A leucine on a helix of the target, a GYD domain-containing protein from Chloroflexota, lies at the centre of the site considered here. Small residues and a methionine surround it, with a lysine close by and a run of acidic residues at the start of the helix. The binder is a helical miniprotein of 64 residues.

Target sequence: MPKYVTLFNFTSQGITEVKTSPGRMKAAKEGIEALGGTMTEFLVTMGRYDGVVSYELPDDETAAMFLLKTGALGFVSTETMRAFDVDEFEGITDKI

Starting binder sequence: SRREEAIEEIRRLFRRYVGEDEADSLLDKALEFFPDPEELIAAAEILAENEKLLKAFIKALKKQ

The two are predicted to dock like this:
């Protein structure tokens, strides 16, 4: 199943309502599961980004719908990358 | 209205990649996906700034 990494920052609205962010994190996990995926890690971070989420979804189109809906709620801005673990990447380099 | 402006923006964005009739069909699906006007407005802004997401969303709507 395709893996993704999303870096996020709270918007002005997200900062104003930061006390509700743990509930939104739980809702995000449930949303990913409802789409047939799995959230593998969710970390709140210090520095340039406010958090990082690692997850799996069935395909890029499902991920696009999830990301667009998440952003449209207006609490976070996101930057998303298709990801490969070490074993998956070894499978890629074995074909070179 | 702000909602009407967002609808026309999404229509213009879709027409970059599909014909006029298909853009109208995809727009109907996008409106079902975003029944909340505030979310639709935000989605239009996001799609305008992210071409990769726009293309992937078009593909997602075509699968429906």
């Amino acid at each position: 199943m395709p893996k993704y990494v999303t870096l996020f920052n709270f918007t002005s609205q997200g900062i104003t309502e930061v006390k509700t962010s743990p509930g939104r994190m739980k809702a995000a996990k449930e949303g990913i599961e409802a789409l047939g995926g799995t959230m593998t890690e969710f970390l709140v971070t210090m520095g340039r980004y406010d958090g990082v989420v690692s997850y799996e979804l069935p395909d890029d189109e499902t991920a696009a719908m999830f990301l667009l809906k998440t952003g449209a709620l207006g609490f976070v801005s996101t930057e998303t990358m298709r990801a490969f673990d070490v074993d998956e990447f070894e499978g890629i380099t074995d074909k070179i | 209205s702000r909602r009407e402006e967002a609808i026309e923006e999404i229509r213009r964005l879709f027409r970059r990649y599909v014909g006029e009739d298909e853009a109208d069909s995809l727009l109907d699906k996008a409106l079902e996906f975003f029944p909340d006007p505030e979310e639709l407005i935000a989605a239009a802004e996001i799609l305008a700034e992210n071409e990769k997401l726009l293309k992937a969303f078009i593909k997602a709507l075509k699968k429906q």

All structures and effects on binding described here come from computation, and none has been measured. In the starting model, the binder's Phe34, Ala43, Ile46, Leu47, Leu53 and Phe57 gather around that leucine, the target's Leu68. Each mutant is made from and compared with the template, the best design up to that point, which is initially the starting binder.

The first mutation is Glu39Tyr, in the binder's third helix, where the glutamate forms a salt bridge with the target's Lys69 and rests against its Ala72. Predicted affinity decreases sharply. The tyrosine reaches the target's Ala72 and Leu73 but loses the bridge, suggesting that extra nonpolar contact is a poor exchange for the charge pair.

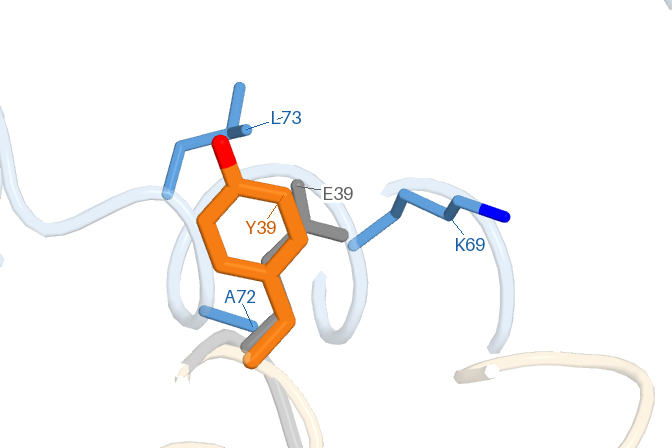
Glu39Tyr beside the target's Lys69, Ala72 and Leu73, with the old side chain gray, the new one orange and target residues blue. In every panel, a dashed line is a polar contact in that particular model; the discussion ignores those that don't recur across predictions.

Lys59Val, in the binder's fourth helix, replaces a lysine lying against the target's Glu61. It is predicted to weaken binding. Valine still touches Glu61, but probably suits this acidic neighbourhood less well than a long, positive side chain.

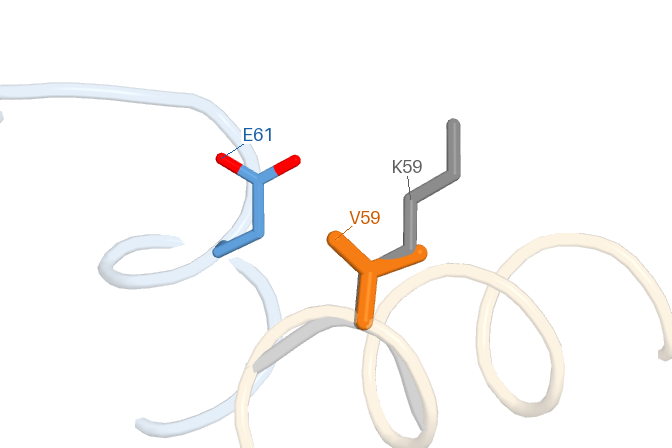
Lys59Val with the target's Glu61.

Ala43Asp alters a third-helix alanine that sits against the target's Leu68. The mutation is predicted to be very harmful, and the model no longer places the binder reliably. A carboxylate pressed against leucine would likely shed its water without gaining a polar partner.

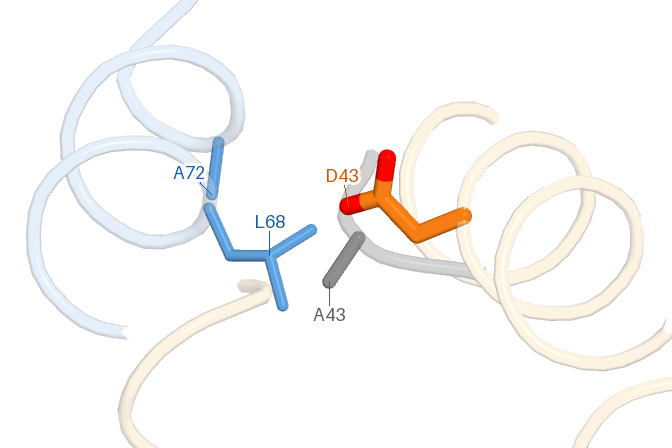
Ala43Asp with the target's Leu68 and Ala72.

In the fourth helix, Ala60Val enlarges a residue that touches the target's Glu61 and Met65. Binding is predicted to weaken greatly, with no dependable arrangement of the complex. Valine's branch may crowd a close approach between helices, and it also favors helical structure less than alanine.

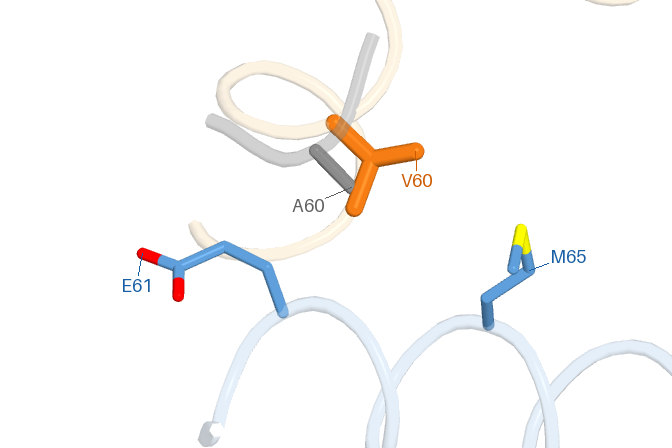
Ala60Val with the target's Glu61 and Met65.

Leu53Val and Ala56Ser come together in the same helix. The leucine contacts the target's Ala64 and Leu68, while the alanine only grazes its Glu61 and Ala64. The pair is predicted to be harmful. Val53 keeps Leu68 but loses Ala64, Ser56 meets the target's Asp60, and the binder's Ala43 slips off Leu68. Looser nonpolar packing is a plausible cause, though the two mutations cannot be judged separately.

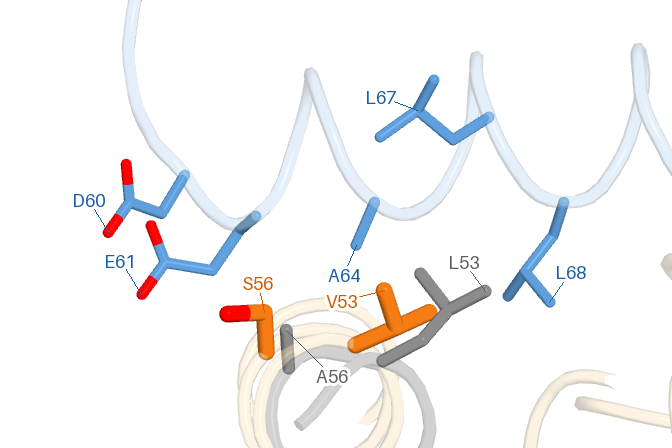
Leu53Val and Ala56Ser with the target's Asp60, Glu61, Ala64 and Leu68.

Glu39Lys reverses the charge of the binder residue that pairs with the target's Lys69 and touches its Ala72. Predicted affinity decreases. The new lysine contacts the target's Leu73 instead, and as with tyrosine, the missing salt bridge is the likely cost.

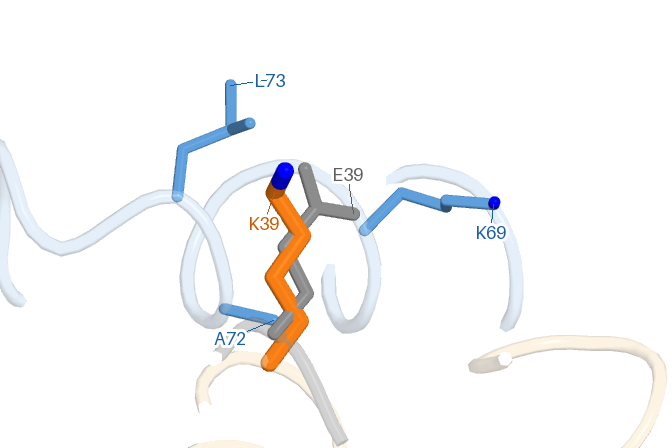
Glu39Lys with the target's Lys69, Ala72 and Leu73.

Phe33Val is combined with Leu53Val. Phe33, in the binder's second helix, lies against the target's Met65 and Lys69 and makes a backbone hydrogen bond to the latter; Leu53 touches the target's Ala64 and Leu68. A large decrease in affinity is predicted, and the binder's position becomes uncertain. Shortening both side chains may leave too little nonpolar surface to seat it.

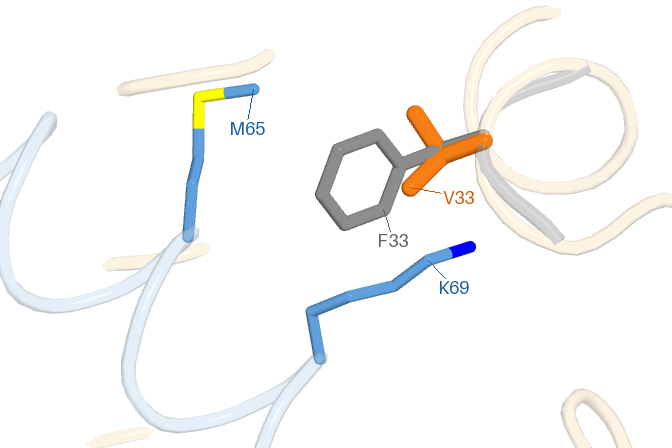
Phe33Val, laid onto the template's pose, with the target's Met65 and Lys69.

Lys59Arg keeps the positive charge of the binder residue resting on the target's Glu61. It is predicted to strengthen binding. Arginine retains that contact and adds a salt bridge to Glu61, probably because its longer reach and broad guanidinium group engage the carboxylate more readily. This mutant becomes the template.

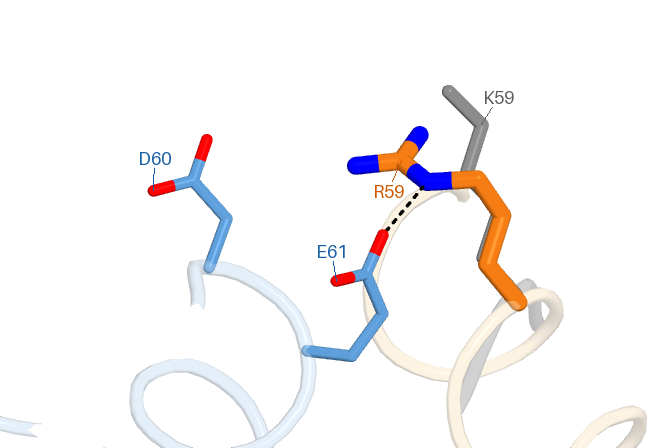
Lys59Arg with the target's Asp60 and Glu61.

Glu38Lys and Glu45Lys reverse two charges in the third helix, neither in steady contact with the target. Together they are predicted to be helpful. The lysines make no lasting contact either, and the binder's Leu53 loses touch with the target's Leu68, so the contacts do not explain the gain. A less negative binder might suit the acidic target. Both mutations join the template.

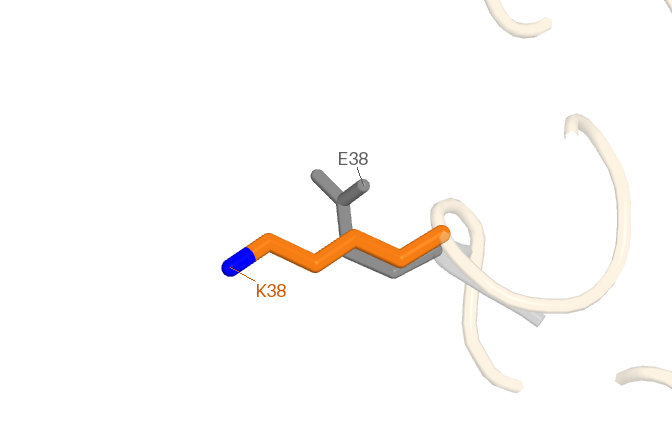
Glu38Lys, with no target residue near enough to be drawn.

Arg59Glu and Ala60Glu change adjacent binder residues: the arginine bridges to the target's Glu61, and the alanine touches its Glu61 and Met65. Predicted affinity decreases steeply. Both glutamates keep the packing contacts, but the bridge disappears, the binder's Glu60 comes close to the target's Asp59, and the binder's Lys63 stops packing against Glu61. Repulsion between acids probably contributes.

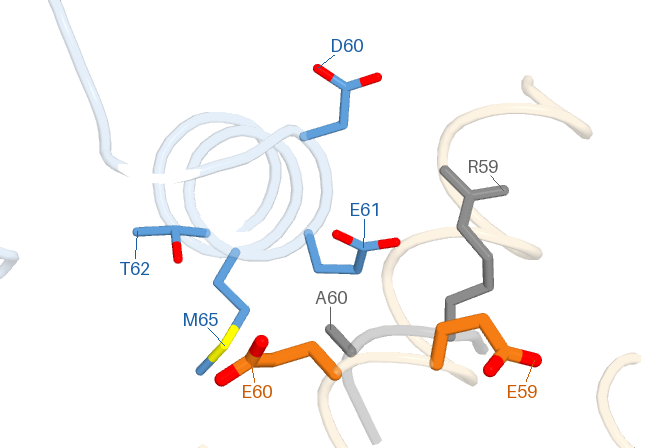
Arg59Glu and Ala60Glu with the target's Asp60, Glu61, Thr62 and Met65.

Ser25Glu changes a second-helix residue that has no regular contact with the target. The mutation is predicted to be harmless, with binding about the same. The glutamate also stays clear of the target, which presumably explains the tolerance. The template keeps its serine.

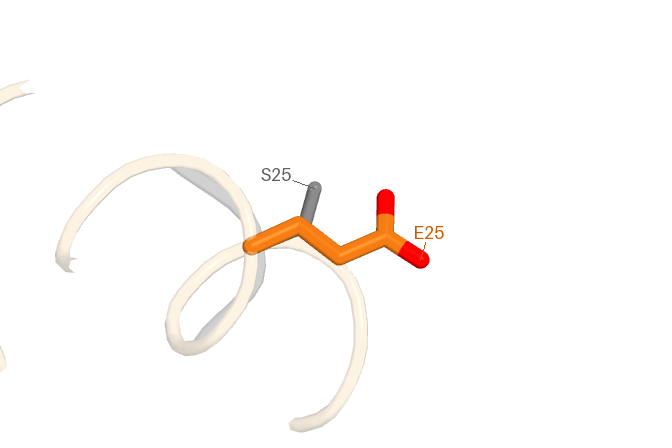
Ser25Glu, with no target residue within drawing range.

Arg59Phe replaces the arginine paired with the target's Glu61, while Gln64Met changes the binder's terminal residue, which just brushes the target's Met65. This mutant is predicted to weaken binding considerably. Phenylalanine lies on Glu61 without a salt bridge, the methionine stays marginal, and the binder's Leu53 regains the target's Leu68. Loss of the positive charge is the likelier cause, in line with Lys59Val.

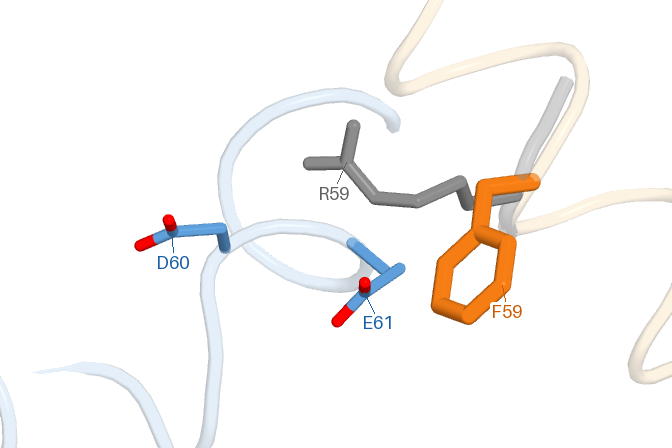
Arg59Phe with the target's Asp60 and Glu61.

Glu39Lys is next paired with Lys63Ile. In the template, Glu39 bridges to the target's Lys69 and touches its Ala72, while Lys63, in the fourth helix, packs against and bridges to the target's Glu61. The combination is predicted to be severely harmful, and no trustworthy binding position emerges. Removing charge pairs at both ends of the site may cost more than removing one.

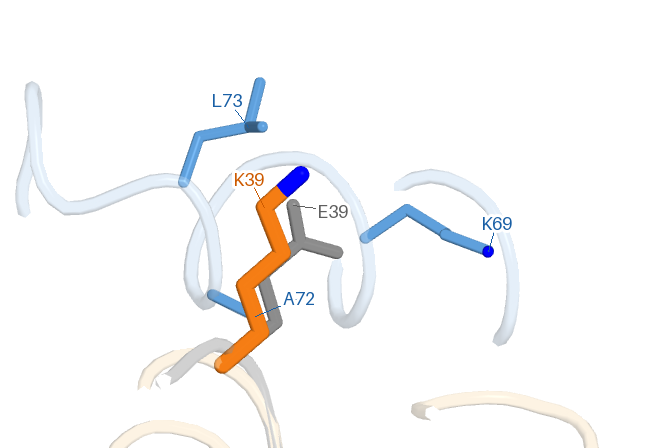
Glu39Lys with the target's Lys69, Ala72 and Leu73.

Phe33Leu and Ala60Gly trim two binder residues that share the target's Met65; the phenylalanine also contacts the target's Lys69, and the alanine its Glu61. Predicted affinity decreases greatly, and the model cannot settle on a complex. Reduced cover for Met65, or a helix loosened by glycine, could be responsible.

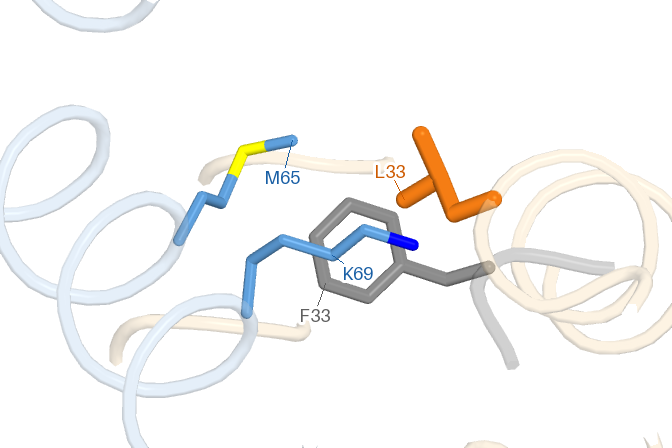
Phe33Leu with the target's Met65 and Lys69.

Ala43Gly removes the methyl group resting on the target's Leu68, and Lys63Leu replaces a lysine bridged to its Glu61. Binding is predicted to weaken substantially. Glycine scarcely reaches the target's Leu68 and Ala72, and leucine touches Glu61 without pairing charges. The binder's Phe33 gains contact with Leu68, while its Phe34 leaves the target's Lys69. Both thinner packing and the lost bridge may matter.

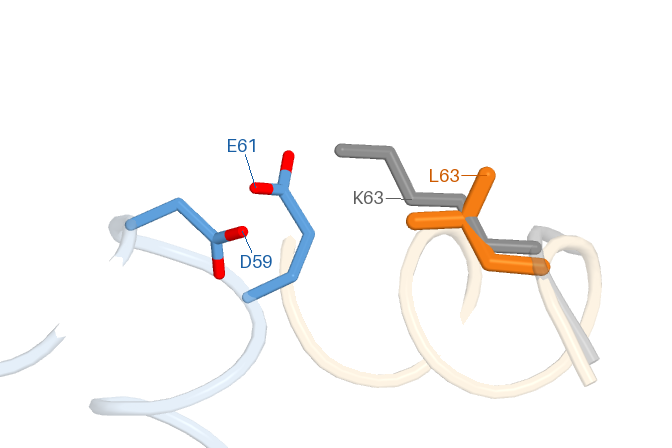
Lys63Leu with the target's Asp59 and Glu61.

Ala56Leu and Lys63Arg enlarge two fourth-helix residues. The alanine only skims the target's Asp60, Glu61 and Ala64, and the lysine bridges to its Glu61. Predicted affinity increases. Leu56 now packs against Asp60 and Ala64. Arg63 still lies on Glu61, but bridges to the target's Asp59 and hydrogen-bonds to its Thr62, and the binder's Leu53 returns to the target's Leu68. Fuller packing and the new polar contacts could each contribute, and both mutations enter the template.

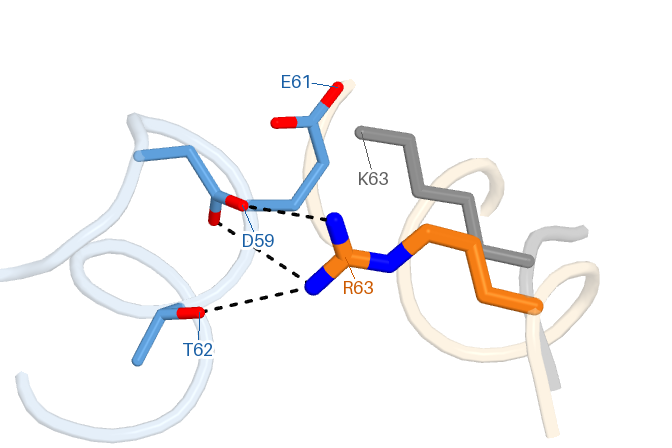
Lys63Arg with the target's Asp59, Glu61 and Thr62.

Glu39Leu comes with the reversion Arg63Lys. The glutamate engages the target's Lys69 and Ala72, and the arginine its Asp59, Glu61 and Thr62. The two are predicted to weaken binding. Leu39 touches the target's Ala72 and Leu73, and the binder's Phe34 loses Ala72. Lys63 bridges to both Asp59 and Glu61 but gives up Thr62. The missing bridge to Lys69 fits the earlier results at position 39, although the reversion may share responsibility.

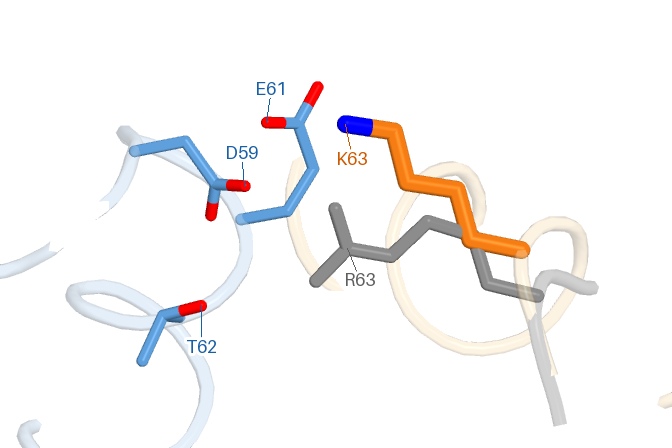
Arg63Lys with the target's Asp59, Glu61 and Thr62.

Pro35Gln changes a binder loop residue in glancing contact with the target's Lys69, and Ala43Trp replaces the alanine against its Leu68. The mutant is predicted to be strongly harmful, with no reliable placement on the target. Tryptophan is probably too bulky for the alanine's space, and losing proline may also relax the loop.

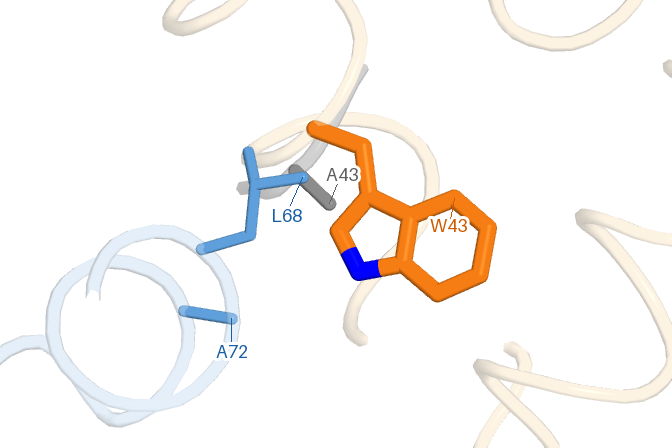
Ala43Trp with the target's Leu68 and Ala72.

Pro35Asn and Ala43Lys alter the same binder positions, at the fringe of the target's Lys69 and against its Leu68. Predicted affinity decreases drastically, and the geometry of the complex is again unresolved. Lysine would bring both bulk and charge into a nonpolar contact, though the loop mutation's share is unknown.

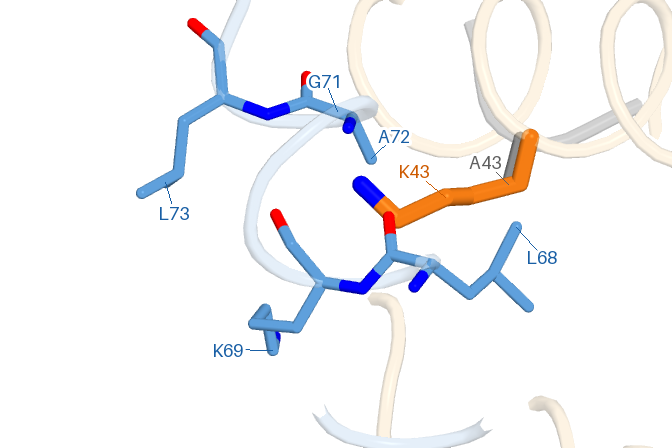
Ala43Lys, laid onto the template's pose, with the target's Leu68, Lys69, Gly71, Ala72 and Leu73.

The best design overall carries Glu38Lys, Glu45Lys, Ala56Leu, Lys59Arg and Lys63Arg. It is predicted to bind much more strongly than the starting binder, and its interface is modelled with confidence.

Final binder sequence: SRREEAIEEIRRLFRRYVGEDEADSLLDKALEFFPDPKELIAAAKILAENEKLLKLFIRALKRQ

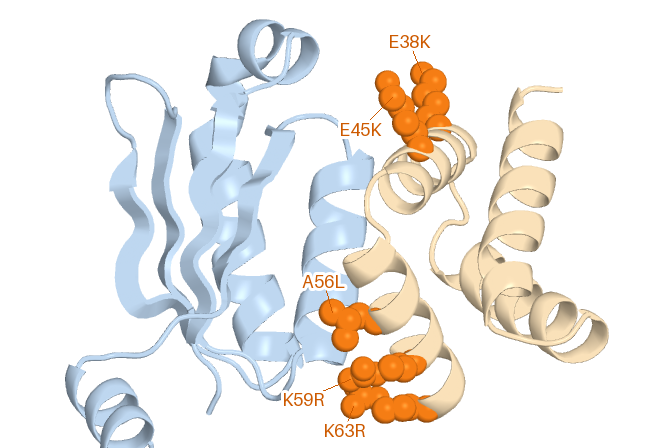
The final complex, with the target pale blue, the binder pale orange and side chains that differ from the start shown as orange spheres.

For this target, the predictions favor a close nonpolar fit flanked by complementary charges. The binder's Phe34, Ala43, Ile46, Leu47, Leu53 and Phe57 enclose the target's Leu68, while Phe33 covers its Met65 and Lys69, Ala42 meets its Ala72, and Leu56 rests on its Asp60 and Ala64. Several of these positions were never varied, so their preferences remain untested. Alanine is favored at binder positions 43 and 60, where every mutant with a larger residue or glycine fares much worse, although only Ala43Asp and Ala60Val were tried alone.

At the edges, the predictions favor glutamate at binder position 39, opposite the target's Lys69, and positive side chains at 59 and 63, facing its Asp59 and Glu61. Arginine is preferred at 59, and at 63 when accompanied by Leu56. The lysines at 38 and 45 are predicted to help as a pair, without steady contact. The changes to avoid are trading salt bridges for nonpolar contact, placing acids opposite the target's acidic run, putting charge or bulk at position 43, and probably shortening the binder's Phe33 or Leu53.